# Editing an antibody Fv against an HTH HARE-type domain

The target is the HTH HARE-type domain-containing protein from *Methanobrevibacter* sp.

Target sequence: MSSAIQKNNKRELIKAIVHTYLKLKGEATAKELSVFINENNLMYGSIQAGYISNILSRATVNSTDKRFKTENGVWSLNI

Starting Fv, numbered sequentially along each chain: VH: EVQLQESGPSLVKPSQTLSLTCSVTGDSISGKAWSWIRKFPGNKLEYMGYITFDEDTYYHPSLKSRISITRDTSKNQHYLQLSSVTTEDTATYYCANLTRPYWGEGTLVTVSA VL: DIVLTQSPATLSVTPGDSVSLSCRASQSVLKYLHWYQQKSHESPRLLIKYISDLLSGIPSRFSGSGSGTDFTLSINSVETEDFGMYFCQQDRLLLATFGGGTKLEIK

The predicted pose of the binder on its target:
């Protein structure tokens, strides 16, 4: 299995988790998302807030995922 | 700068419906979750409930039959209605966003005959 | 509901004293334990998130510790501006709950 496919699957899983969290809570900082993922063992290993921010920002900048938006470090669903 | 301001009657009679408005300036309420919290005499805080971006609501179980939280994005406001009030509903009521966080100044509502 | 029990109810101190405020949860709240300060006629002010994460602009004399069900807010060398109410708050589940509060007052 190629490393590029594994990295993409990891990113898509994180985005799915974030989508669910934002649906329930409305908005979150990357730190809040990191705590949610790690305290509930939703991913293998520890997921840092900066990694989450990078995933969501890259998707937003590249227009590859229009579900998310951010304002002053706070993420929410793009409606 | 973001400001939240509660408004509504300061005195309500028992059995009536308490209606409060939260007006938000400096930020849009669209896409965010908005909460109501109250503080009783004696300084006890109670989280009453919140409304999400798609208008799903989540209420404290003890209030579920009496509470309604709604919003109007065109007015940038969200609202609390609490029906069938008693003197035990006397409290300072706050609107808030608990993520940022933002808190309103609070408004004292007295329920008295 | 997750019940948060704060103790003591009132703490009378002299400026310069160091104090610890206790918050106990009826069941584990993981890291979802936060601390607020509320002075008279003011809105609550968030001091600490996730047990120990100090908010920007909050003096370093404030700190938080604990895990699971037992949590502590510490103030090293209380200043006159610190008097007021302190609340712990959890949001492990969808709805938040608050502790009953500790009043920090001047001796």
């Amino acid at each position: 299995m190629s490393s590029a496919i594994q990295k993409n699957n990891k990113r898509e899983l994180i985005k799915a988790i974030v989508h669910t969290y934002l649906k329930l809570k409305g908005e979150a900082t990357a730190k809040e998302l990191s705590v949610f993922i790690n305290e509930n063992n939703l991913m293998y290993g520890s997921i840092q807030a900066g990694y989450i921010s990078n995933i969501l920002s890259r998707a937003t900048v590249n227009s590859t995922d229009k579900r998310f938006k951010t304002e002053n470090g706070v993420w929410s669903l793009n409606i | 700068e973001v400001q939240l301001q509660e408004s509504g009657p300061s005195l309500v009679k028992p059995s009536q419906t308490l209606s409060l408005t939260c007006s938000v300036t400096g930020d849009s309420i669209s896409g965010k979750a908005w909460s109501w919290i109250r503080k009783f005499p004696g300084n006890k805080l109670e989280y009453m409930g919140y409304i999400t971006f798609d208008e799903d609501t989540y209420y404290h179980p003890s209030l579920k039959s009496r509470i309604s939280i709604t919003r109007d994005t065109s007015k940038n406001q969200h609202y609390l209605q609490l029906s069938s009030v008693t003197t035990e509903d006397t409290a300072t009521y706050y609107c808030a966003n608990l993520t940022r966080p933002y808190w309103g100044e609070g408004t004292l509502v007295t329920v008295s005959a | 509901d997750i019940v948060l029990t704060q103790s003591p109810a009132t703490l009378s101190v002299t400026p310069g004293d160091s104090v610890s405020l206790s918050c106990r949860a009826s069941q584990s709240v993981l890291k979802y334990l936060h601390w607020y300060q509320q002075k008279s006629h003011e809105s609550p002010r968030l001091l600490i998130k996730y047990i120990s994460d100090l908010l920007s602009g909050i003096p370093s004399r404030f700190s938080g510790s604990g895990s699971g069900t037992d949590f502590t807010l510490s103030i090293n060398s209380v200043e006159t501006e610190d008097f007021g109410m302190y609340f712990c708050q959890q949001d492990r589940l969808l709805l938040a709950t608050f502790g009953g509060g500790t009043k920090l007052e001047i001796k």

Every structure and binding outcome described here is predicted by computation rather than measured.

## CDR-L1, CDR-H1 and CDR-H2

What does light-chain L30T do to the starting design?

It is predicted to be neutral, so the start remains the parent sequence. Leucine rests against target E39, which the smaller threonine only grazes. That packing apparently contributes little.

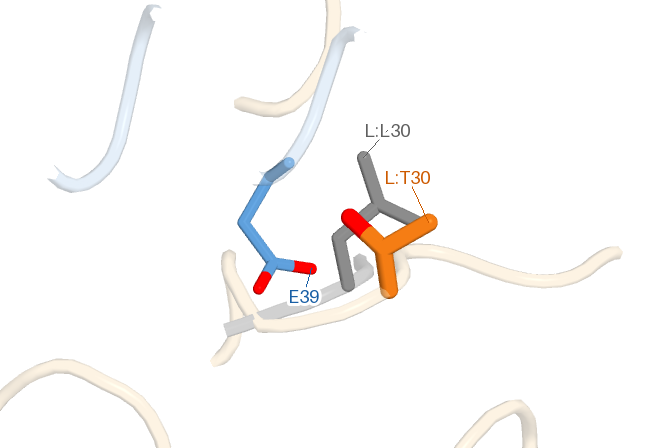
Light-chain L30T near target E39, with the old side chain gray, the new one orange and target residues blue. Each close-up shows one of several predicted models, with close polar atoms joined by dashes; some don't hold up in repeat predictions, and the text doesn't count them.

How does heavy-chain A33D fare?

The mutant is far inferior by the score. Alanine lightly touches target K25 and G26, whereas with aspartate the antibody cannot be placed reliably. There may be too little room or water here for a carboxylate.

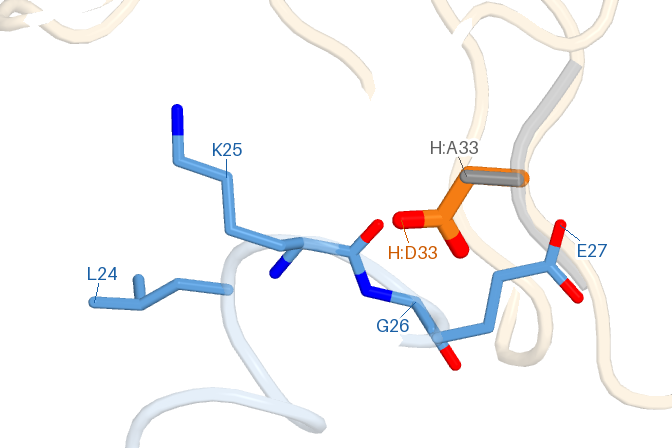
Heavy-chain A33D laid onto the earlier pose, with target L24, K25, G26 and E27.

What follows from heavy-chain Y50S+D54E?

The pair is predicted to be deleterious. In the parent sequence, Y50 hydrogen-bonds to the backbone of target L24, and D54 forms a salt bridge with target K23. Shortening one side chain and lengthening the other could disturb either contact, but the mutant's pose is too uncertain to tell.

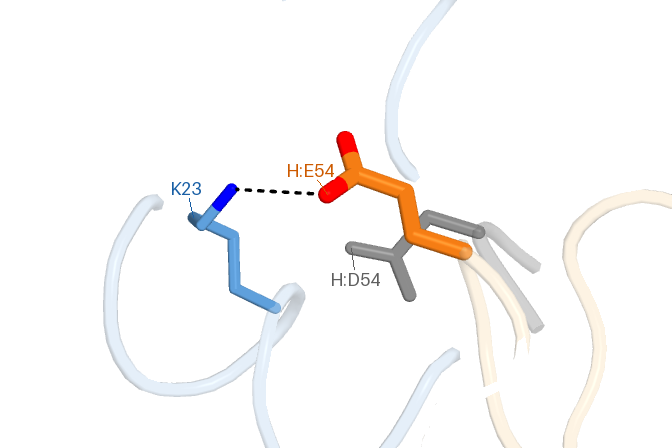
Heavy-chain D54E beside target K23.

What about heavy-chain Y50E alone?

This edit is predicted to be strongly deleterious, and no dependable pose emerges. Charged glutamate lacks tyrosine's ring and hydrogen-bond donor, so it probably cannot preserve the link to the target L24 backbone.

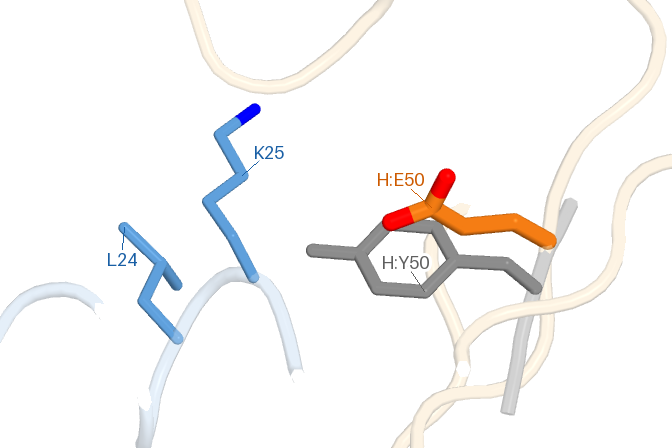
Heavy-chain Y50E with target L24 and K25.

## Around target K23 and E27

How does heavy-chain F53Y+T99A compare with the parent sequence?

It is superior by the score, and both edits are carried forward. Tyrosine keeps phenylalanine's packing against target K23, L77 and I79, while alanine, like threonine, lies against target E27. Heavy-chain K32 gains a salt bridge to that glutamate, which may explain the improvement, though neither edit can be credited alone.

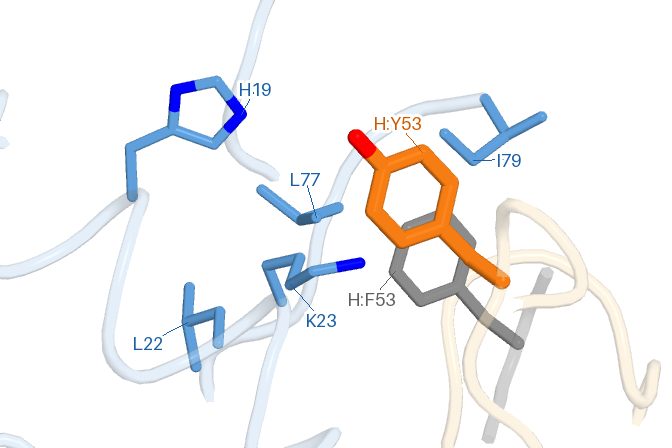
Heavy-chain F53Y among target H19, L22, K23, L77 and I79.

What happens with heavy-chain Y50L+Y53I?

The combination is predicted to be deleterious. Leucine has no hydroxyl and loses the bond to the target L24 backbone. Isoleucine still meets target K23 and L77 but misses I79, and a salt bridge from heavy-chain D56 to target K23 disappears. Either edit could be responsible.

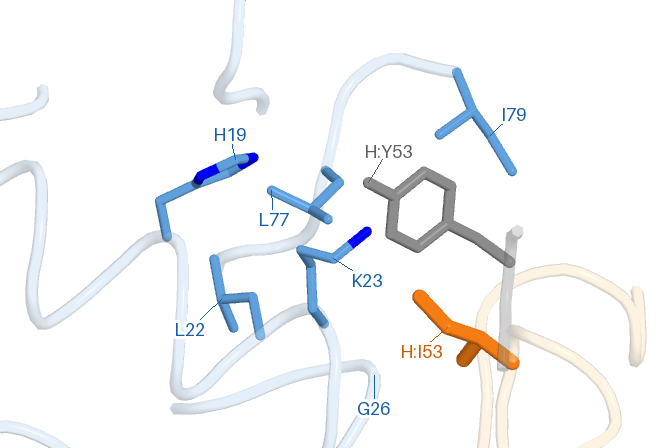
Heavy-chain Y53I among target H19, L22, K23, G26, L77 and I79.

Where does heavy-chain Y53K stand?

By the score, it is far inferior. Of tyrosine's packing partners, lysine keeps only target L77, and salt bridges from heavy-chain K32 and D56 are lost. A positive charge beside target K23, on an otherwise largely nonpolar patch, is a likely cause.

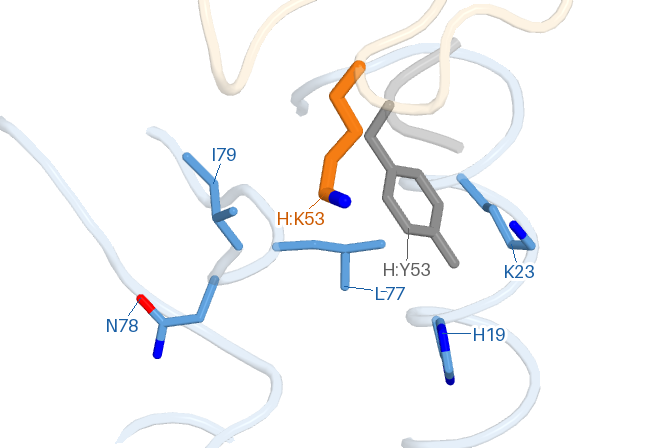
Heavy-chain Y53K with target H19, K23, L77, N78 and I79.

## Target E39 and the stretch from K23 to E27

What is the effect of light-chain L30F?

It is predicted to be deleterious. In the current parent sequence, leucine only brushes target E39 and N40, and phenylalanine brushes E39 alone. Such faint contacts do not explain the decline.

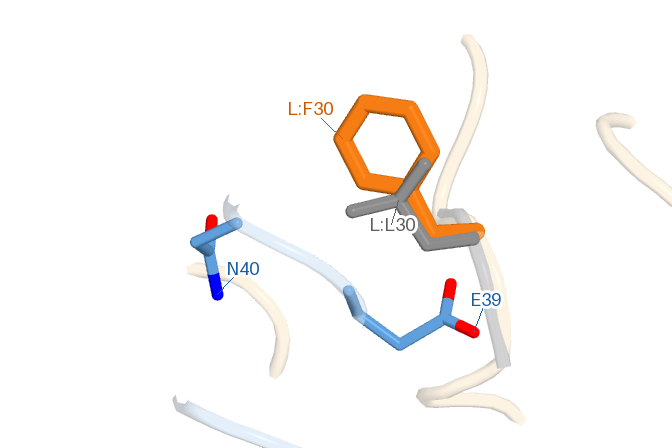
Light-chain L30F near target E39 and N40.

How does the design respond to heavy-chain A33G+Y58D?

This mutant is far inferior by the score and has no reliable pose. Beforehand, A33 merely skims target K25 and G26, and Y58 skims target K23 and L24. These two antibody residues may instead support the shape of their own loops, though their effects cannot be separated.

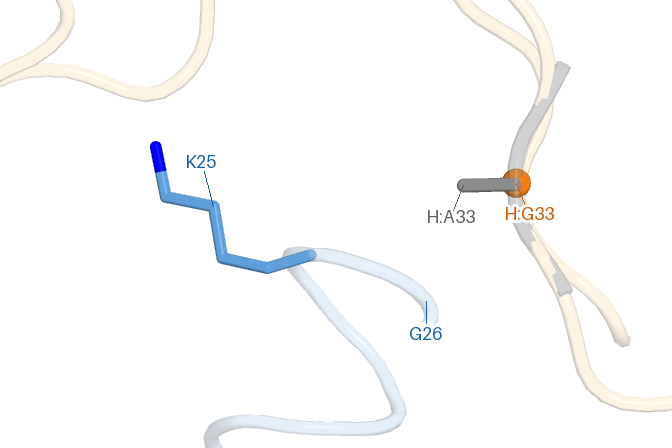
Heavy-chain A33G with target K25 and G26.

What does heavy-chain L98N change?

The edit is predicted to be beneficial and joins the parent sequence. Leucine at this CDR-H3 position has no consistent target contact, whereas asparagine hydrogen-bonds to the backbone of target L24. Heavy-chain D54 and D56 also settle against target K23. A small amide seems well suited to the polar backbone within reach.

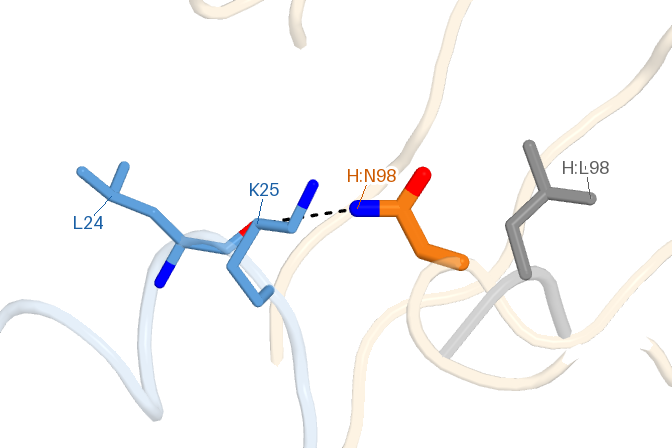
Heavy-chain L98N with target L24 and K25.

How does heavy-chain Y53I behave on its own?

It is predicted to be neutral and is not kept. Isoleucine again holds target K23 and L77 while losing I79, so a ring appears dispensable. This points toward Y50L as the costly edit in the earlier pair, although the parent sequence has since changed.

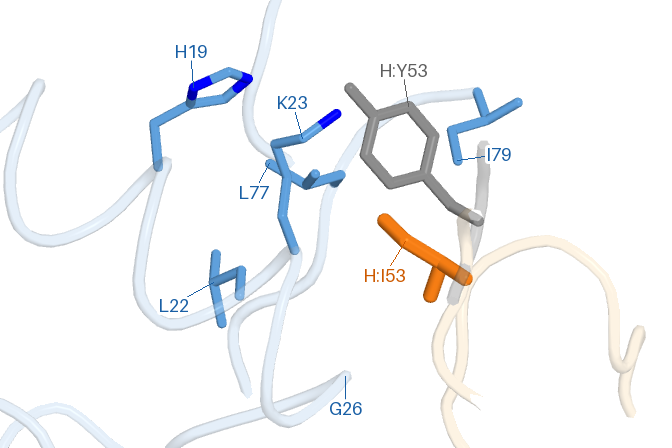
Heavy-chain Y53I with target H19, L22, K23, G26, L77 and I79.

What comes of heavy-chain K32Q?

The prediction is strongly deleterious. Glutamine still lies against target G26 and E27, but it loses target S76 and replaces the E27 salt bridge with a hydrogen bond. Heavy-chain N97 and R100 also lose polar contacts. A positive charge facing target E27 probably matters.

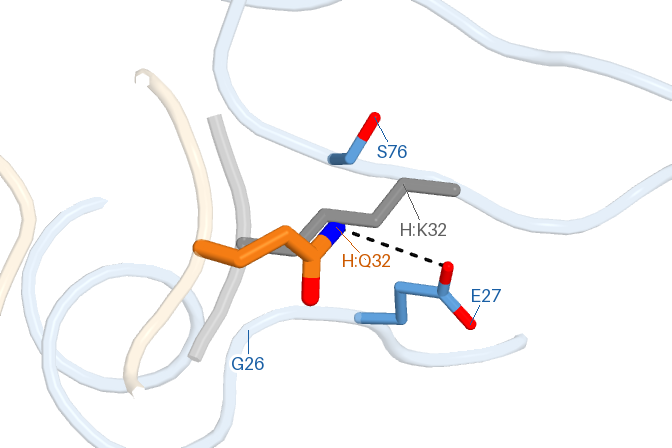
Heavy-chain K32Q with target G26, E27 and S76.

## Across the heavy-chain and light-chain surfaces

What results from heavy-chain A99L + light-chain Y32R?

The mutant is far inferior by the score. Leucine meets only target G26, giving up alanine's backbone hydrogen bond to target K25 and its packing on K25 and E27. Arginine trades tyrosine's bond to target N40 for a salt bridge with target E32 and a bond to the E27 backbone, but sits against positively charged target K25. The pose shifts, and the new contacts apparently fail to make up for the old.

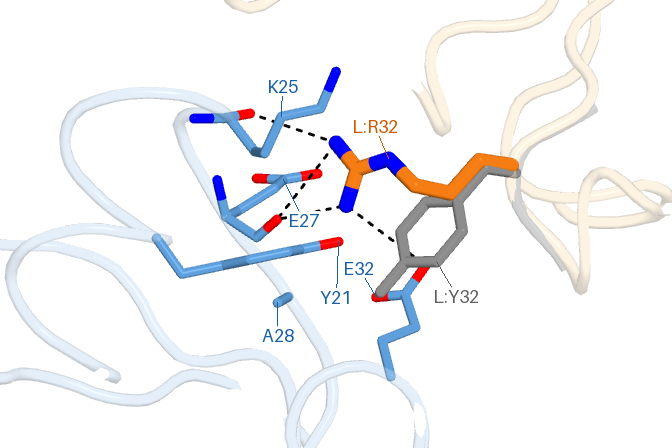
Light-chain Y32R, with the old binder laid onto the new pose, near target Y21, K25, E27, A28 and E32.

How does heavy-chain Y53H + light-chain L30K perform?

It is superior by the score and becomes the parent sequence. Histidine preserves the packing on target K23, L77 and I79. Where leucine hardly reaches the target, lysine hydrogen-bonds to N40 and the backbone of E39. Heavy-chain N98 and light-chain L93 also gain bonds to target K25. Lysine's long reach and amino group offer a plausible explanation, but neither edit is tested alone.

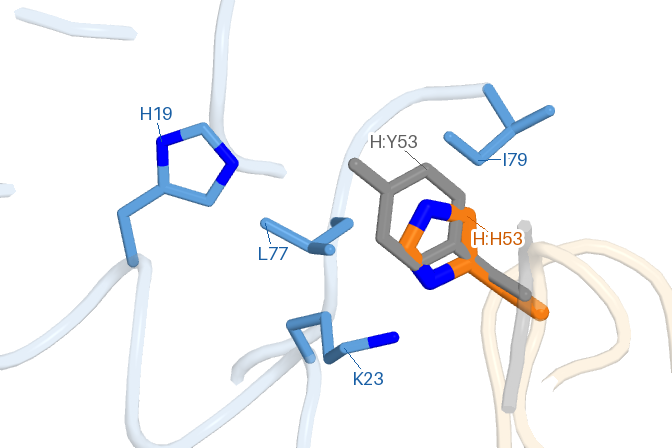
Heavy-chain Y53H among target H19, K23, L77 and I79.

What does heavy-chain K32R do?

It is predicted to be deleterious. Arginine retains the salt bridge to target E27 and the contact with target S76, but also approaches target K69. Repulsion there may explain why preserving the charge is not enough.

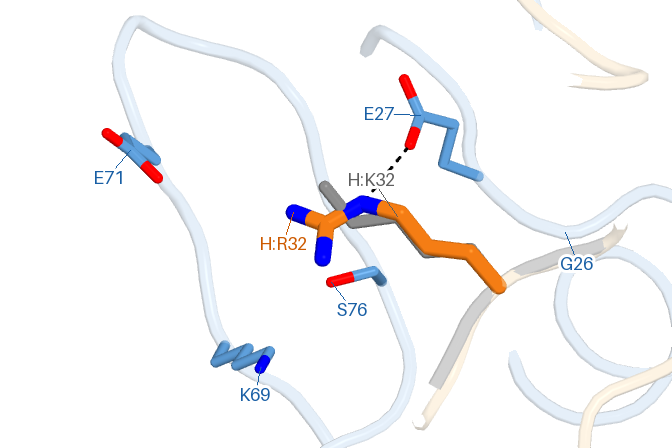
Heavy-chain K32R with target G26, E27, K69, E71 and S76.

Where does light-chain K49R+D91N land?

It is about level with the parent sequence by the score and is not adopted. At framework position 49, arginine keeps the salt bridge to target E32 but loses lysine's packing. Position 91 goes from a glancing contact with target K25 to a backbone hydrogen bond. The changes may be small or may cancel.

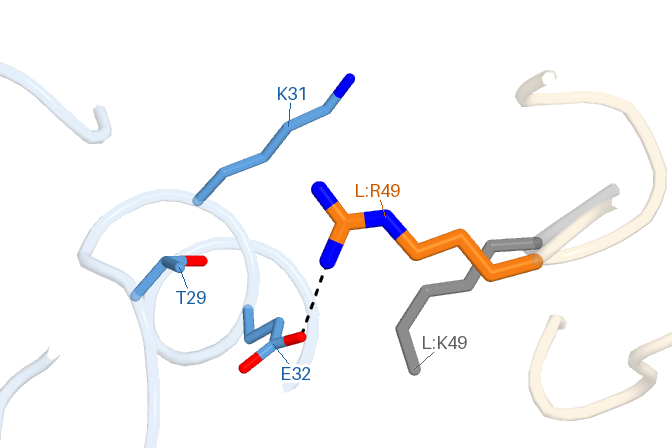
Light-chain K49R with target T29, K31 and E32.

What is the outcome of heavy-chain Y50L+D56S?

The pair is predicted to be strongly deleterious. Leucine forfeits the bond to the target L24 backbone, and serine the salt bridge to target K23, leaving only faint contacts. Heavy-chain N98 and light-chain L93 lose their bonds to target K25 too, suggesting that these polar contacts support one another.

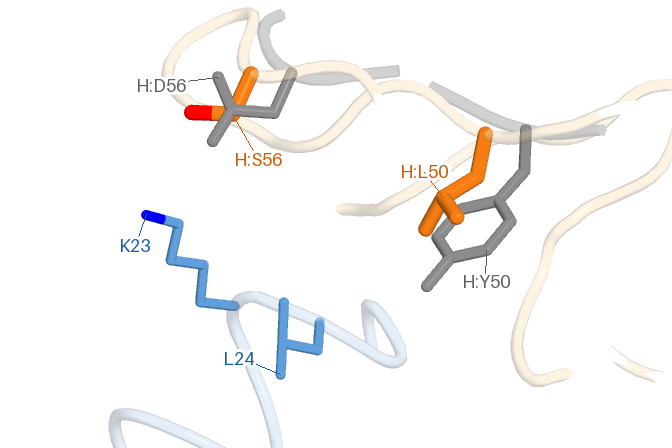
Heavy-chain Y50L+D56S with target K23 and L24.

How does heavy-chain T52I + light-chain Y50S fare?

By the score, it is far inferior. In the parent sequence, threonine rests on target L24 and tyrosine covers target E32 and V35, but the mutant has no trustworthy pose. Crowding by isoleucine, loss of the ring's broad surface, or both could be at fault.

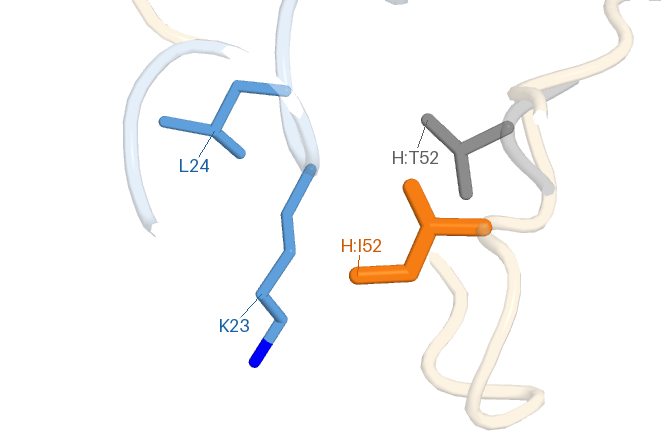
Heavy-chain T52I with target K23 and L24.

## The whole interface

The best design carries heavy-chain F53H+L98N+T99A and light-chain L30K, and it is far superior to the start by the score, with a confidently predicted interface.

Final sequence: VH: EVQLQESGPSLVKPSQTLSLTCSVTGDSISGKAWSWIRKFPGNKLEYMGYITHDEDTYYHPSLKSRISITRDTSKNQHYLQLSSVTTEDTATYYCANNARPYWGEGTLVTVSA VL: DIVLTQSPATLSVTPGDSVSLSCRASQSVKKYLHWYQQKSHESPRLLIKYISDLLSGIPSRFSGSGSGTDFTLSINSVETEDFGMYFCQQDRLLLATFGGGTKLEIK

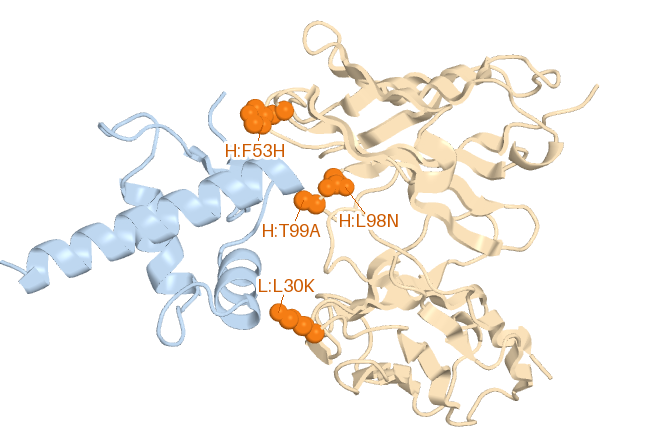
The final complex, with the target pale blue, the binder pale orange and side chains that differ from the start as orange spheres.

The predictions favor hydrogen bonds to the backbone of target L24 and K25, supplied by heavy-chain Y50 and N98. They also favor complementary charges: heavy-chain D54 and D56 facing target K23, and lysine, in preference to glutamine or arginine, at heavy-chain 32 facing target E27. Heavy-chain 53 accepts a ring or isoleucine against target K23 and L77, while alanine suits heavy-chain 33 and 99.

Along the target helix from K31 to N40, the favored design uses light-chain Y32 and Y50 for packing, light-chain K49 and D53 for salt bridges, and light-chain K30 for hydrogen bonds.

The predictions argue against acidic residues at heavy-chain 33 or 50, lysine at heavy-chain 53 and phenylalanine at light-chain 30. Every mutant replacing heavy-chain Y50 is inferior by the score. So are those replacing light-chain Y32 or Y50, though that evidence comes only from paired edits.